# Minibinder variants against the PB1 domain of rice auxin response factor 10

An exposed strand edge poses a mixed chemical problem: its backbone needs hydrogen-bond partners, while its side chains call for both nonpolar cover and compatible charges. This site on the PB1 domain of auxin response factor 10, from Oryza sativa subsp. japonica, sets such an edge beside a polar loop and the end of a helix.

Target sequence: PGQCKVFVESETVGRSLDLSALSSFEELYACLSDMFSIGSDELRSHLVYRSPAGEVKHAGDEPFCAFVKSARKLRILTDAG

Starting 80-residue binder: GLSPEEISIAKRAYNEVVGYYNKYKEQGLSKKEIEKKIYDMIVNSEKDYVPAEGMPKEKFKELAALYSQVLKEILKKLIQ

All structures and outcomes here are computed predictions, not laboratory measurements. Each variant is compared with its parent, the best design so far. Target residues are labelled as such, and all others belong to the binder.

## A52D and L71F

This pair performs on a par with the parent in silico and is not kept. Like alanine, the loop residue D52 rests against target F7 and T12 and makes a backbone hydrogen bond to the latter. It adds salt bridges to target K73 and R75, but losses elsewhere, including the bridge from K23 to target D34, may offset them. Position 71, in helix 3, has no steady target contact in either form.

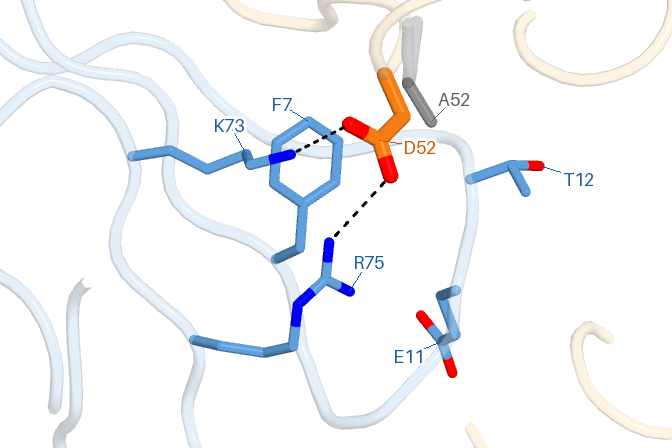
A52D, with the old side chain gray, the new one orange, and target F7, E11, T12, K73 and R75 blue. Only one of the repeated predictions is pictured each time, with dashes for its possible hydrogen bonds; only those that persist from model to model count as bonds in the text.

## I9V, Y20A and I79L

Together, these mutations outperform the parent by a wide margin in silico, giving a new parent. In helix 1, Y20A gives up hydrogen bonds to the backbone of target D34 and M35, while V9 gains a contact with target V13. L79, in helix 3, makes no lasting contact. R12 trades its hydrogen bond to target F36 for a salt bridge with target E11. Removing the bulky tyrosine may let helix 1 settle better, although no mutation can be credited alone.

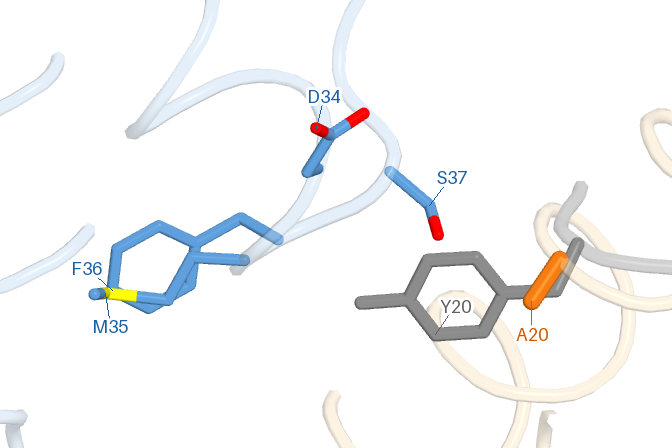
Y20A beside target D34, M35, F36 and S37.

## E5D and Y49F

The variant slightly outperforms its parent in silico, and both mutations carry forward. In helix 1, E5 only grazes target T12, whereas the shorter D5 hydrogen-bonds to it. On the binder's strand, F49 covers target V13 and R15 as tyrosine does, so the hydroxyl appears dispensable. Either change could supply the gain.

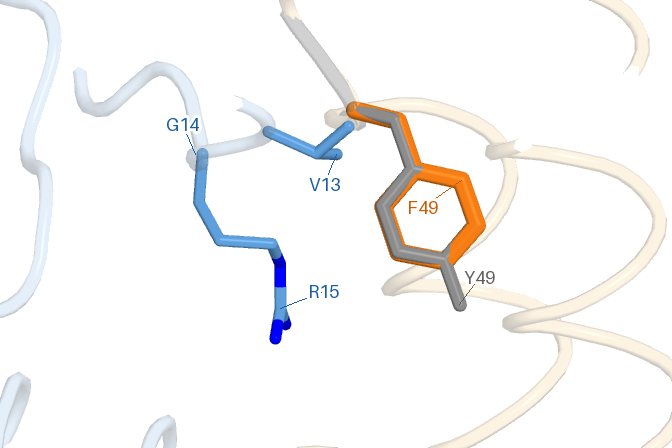
Y49F beside target V13, G14 and R15.

## S8H, R12I and M41K

This combination underperforms heavily in silico and is dropped. It cannot be placed reliably on the target, so its contacts are unknown. In the parent, S8 (helix 1) and M41 (helix 2) only brush the surface, while R12 lies against target V8 and pairs with target E11. Losing that long, charged side chain is a plausible cause, though it is not isolated.

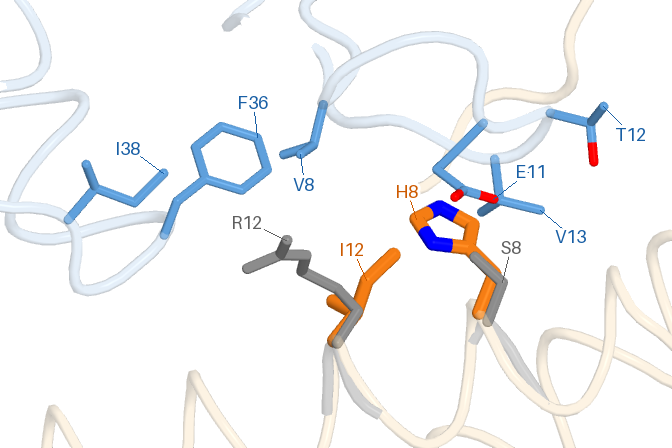
S8H and R12I near target V8, E11, T12, V13 and F36.

## R12N, G19T and S45Q

In silico, these three greatly underperform the parent, which stays in place. No dependable binding arrangement emerges. Asparagine lacks the reach and charge that R12 offers target E11. The other mutations enlarge residues that skim target S37 and R15, so crowding could also contribute.

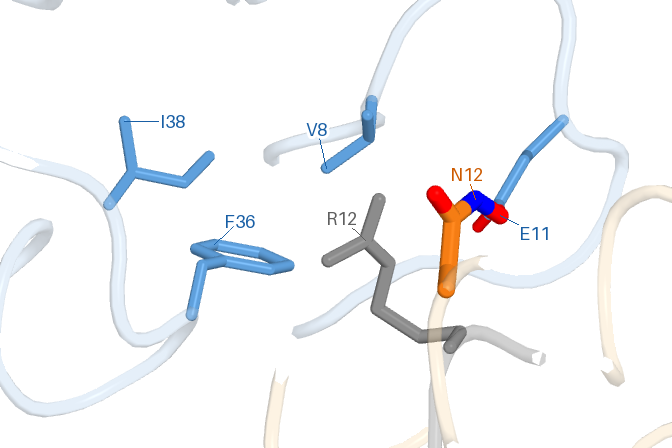
R12N near target V8, E11, F36 and I38.

## D5E, N44D and A52D

The variant roughly matches the parent in silico and is set aside. E5 loses the hydrogen bond to target T12, and position 44, in helix 2, remains without steady contact. D52 again pairs with target K73 and R75. Such exposed salt bridges may gain little over contact with water.

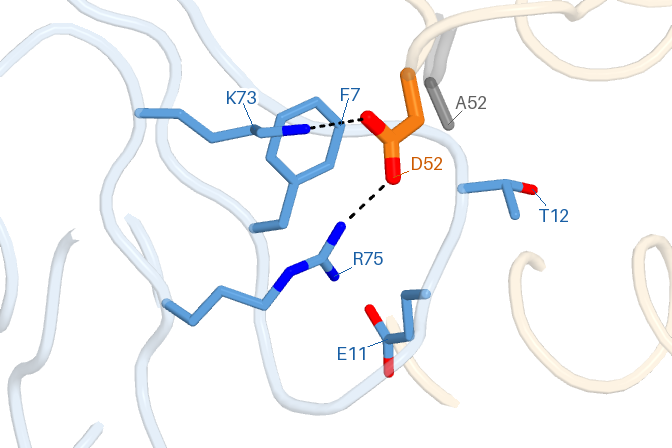
A52D among target F7, T12, K73 and R75.

## D48L

On its own, D48L slightly outperforms the parent in silico and is adopted. This helix 2 position keeps its backbone hydrogen bond with target S16, and leucine now leans on target R15. Arginine has a hydrocarbon stem, which may explain why a nonpolar neighbour suits it. Hydrogen bonds also appear from S45 to target R15 and from R12 to the backbone of target F36.

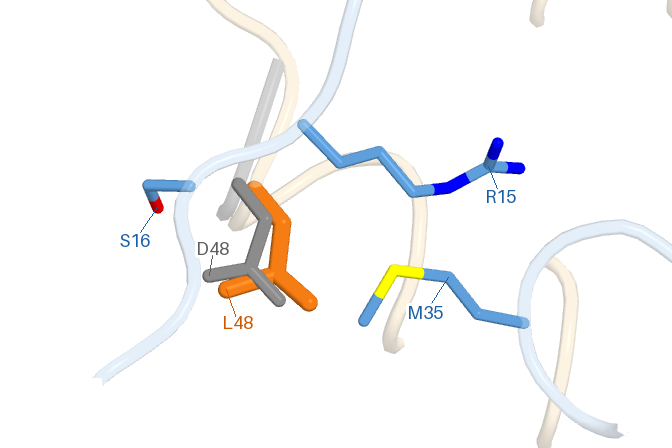
D48L beside target R15, S16 and M35.

## D5Y and F49V

With these two mutations, the design underperforms sharply in silico, and neither is retained. Y5 touches target T12 without the hydrogen bond that aspartate makes. V49 still reaches target V13 but no longer covers target R15, which also loses its contact with L48. Valine may be too small to span both side chains, though D5Y could share the blame.

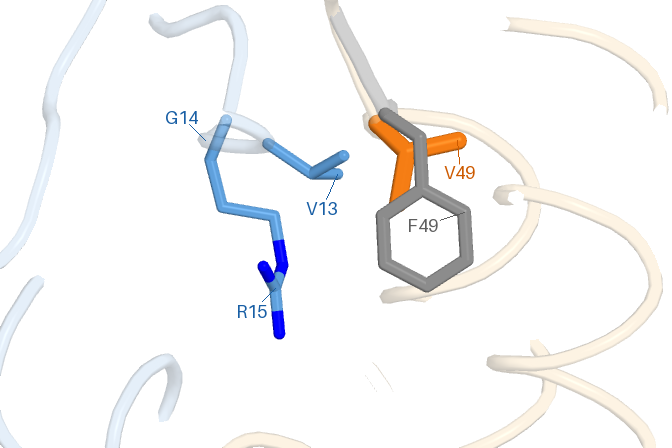
F49V beside target V13, G14 and R15.

## G19E and A52G

The result in silico is about level with the parent, which is kept. In helix 1, E19 makes fuller contact with target S37. G52 loses alanine's packing against target F7 and T12 but preserves the backbone hydrogen bond, which may be what matters most here. The salt bridge from R12 to target E11 disappears, while E53 gains one with target K73.

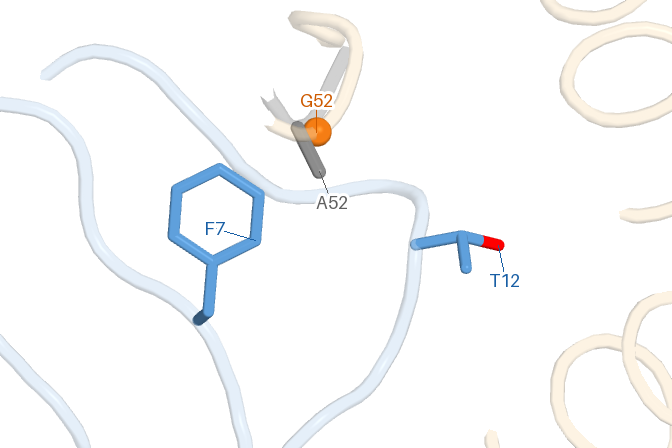
A52G beside target F7 and T12.

## D5E, R12N and F49Y

This variant underperforms by a large margin in silico and is discarded. E5 lets go of target T12, while Y49 keeps the ring's contacts. N12 hydrogen-bonds to target E11 but loses the salt bridge and the contacts with target V8 and F36. Because D5E and F49Y merely reverse an earlier slight gain, R12N is the likeliest cause.

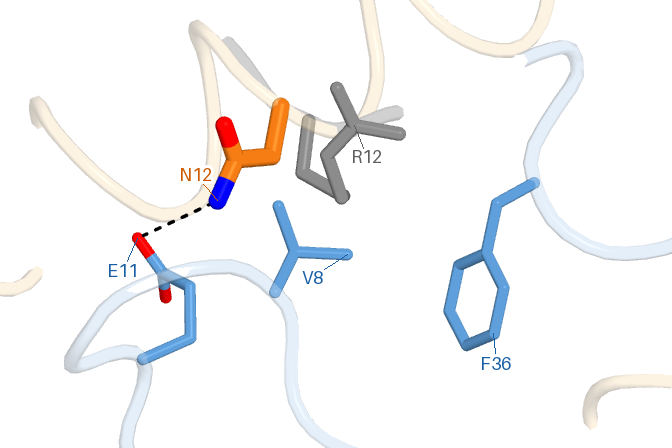
R12N beside target V8, E11 and F36.

## V50L

V50L underperforms in silico, so valine stays. On the binder's strand, leucine retains the backbone hydrogen bond with target G14 and all of valine's packing partners, and adds target F7. However, D5, V9 and R12 each lose an interaction. The larger side chain may shift the binder, but similar losses are tolerated in another variant, so the contacts do not fully explain the result.

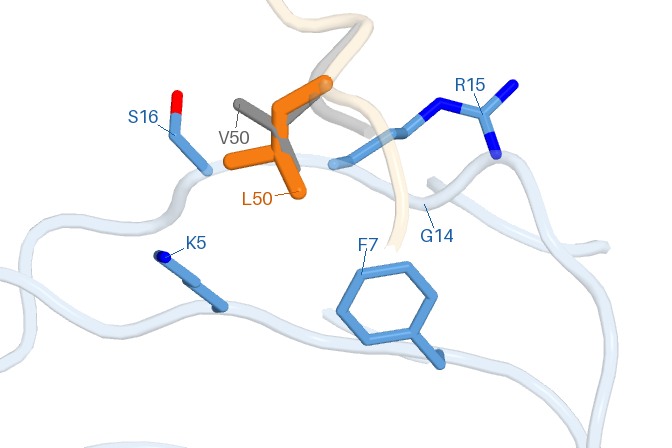
V50L among target K5, F7, G14, R15 and S16.

## R12Y, V50S and M55S

The triple mutant severely underperforms in silico and is not carried forward. Its position on the target is too uncertain to assign contacts. Tyrosine removes the charge at position 12, while small polar serines replace V50, which lies along the target strand, and the loop residue M55, which covers target T12. Any of these could contribute.

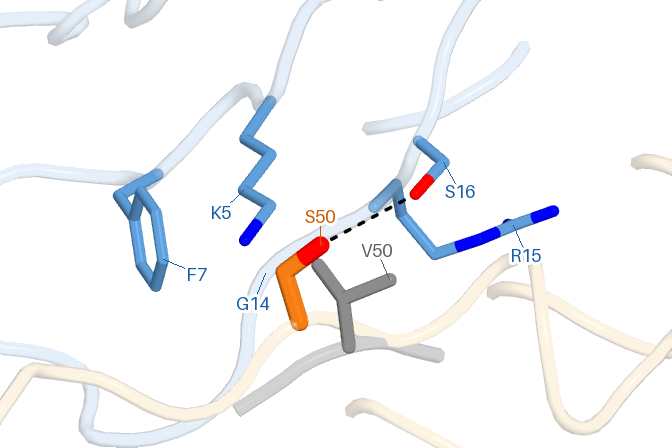
V50S near target K5, F7, G14, R15 and S16.

## Y67K

In silico, Y67K underperforms the parent by far, and tyrosine is retained. From helix 3, Y67 sits against target V13 and hydrogen-bonds to target R15. Lysine gives up both interactions and puts a positive charge near that arginine. Repulsion and lost packing probably act together.

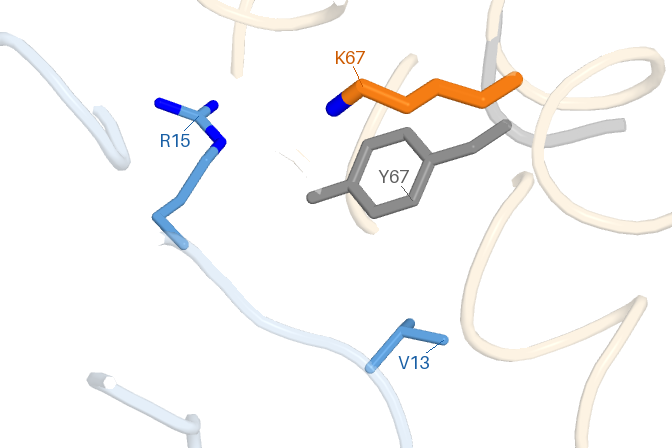
Y67K beside target V13 and R15.

## M41H

M41H leaves performance in silico essentially unchanged, and the parent stands. Methionine scarcely reaches target D34, whereas histidine settles against target M35. D5, V9 and R12 each lose an interaction, possibly cancelling any benefit at this edge of the site.

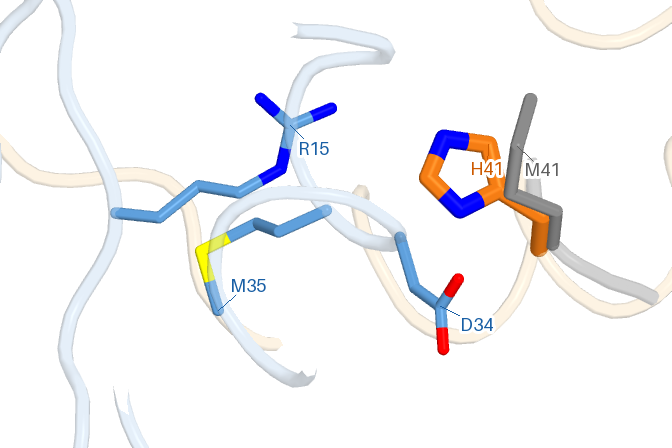
M41H near target R15, D34 and M35.

## The resulting design

The best design is the D48L variant, which also carries E5D, I9V, Y20A, Y49F and I79L. It far outperforms the start in silico, and its interface is predicted with confidence.

Final sequence: GLSPDEISVAKRAYNEVVGAYNKYKEQGLSKKEIEKKIYDMIVNSEKLFVPAEGMPKEKFKELAALYSQVLKEILKKLLQ

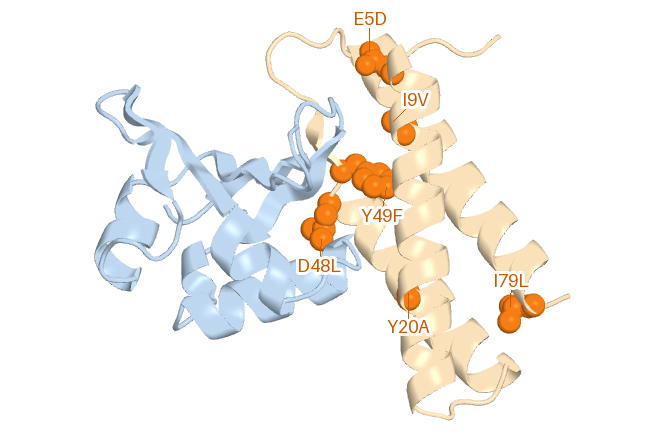
The final complex, with the target pale blue, the binder pale orange and side chains that differ from the start as orange spheres.

## What this target wants from a binder

The predictions favor backbone pairing from positions 48, 50 and 52 to target S16, G14 and T12, with leucine at 48 and a compact valine at 50. They also favor nonpolar cover for target V13, supplied by V9, F49, F60, L63 and Y67, with the aromatic residues at 49 and 67 also engaging target R15. On helix 1, the preferred combination has arginine at 12, near target V8, E11 and F36, a small residue at 20 and, less certainly, aspartate at 5.

The modelled results argue against lysine at 67 and leucine at 50. Replacing R12 or the ring at 49 also looks costly, although that evidence comes only from combined mutations. Variants with added salt bridges to target K73 or R75 show no net predicted benefit.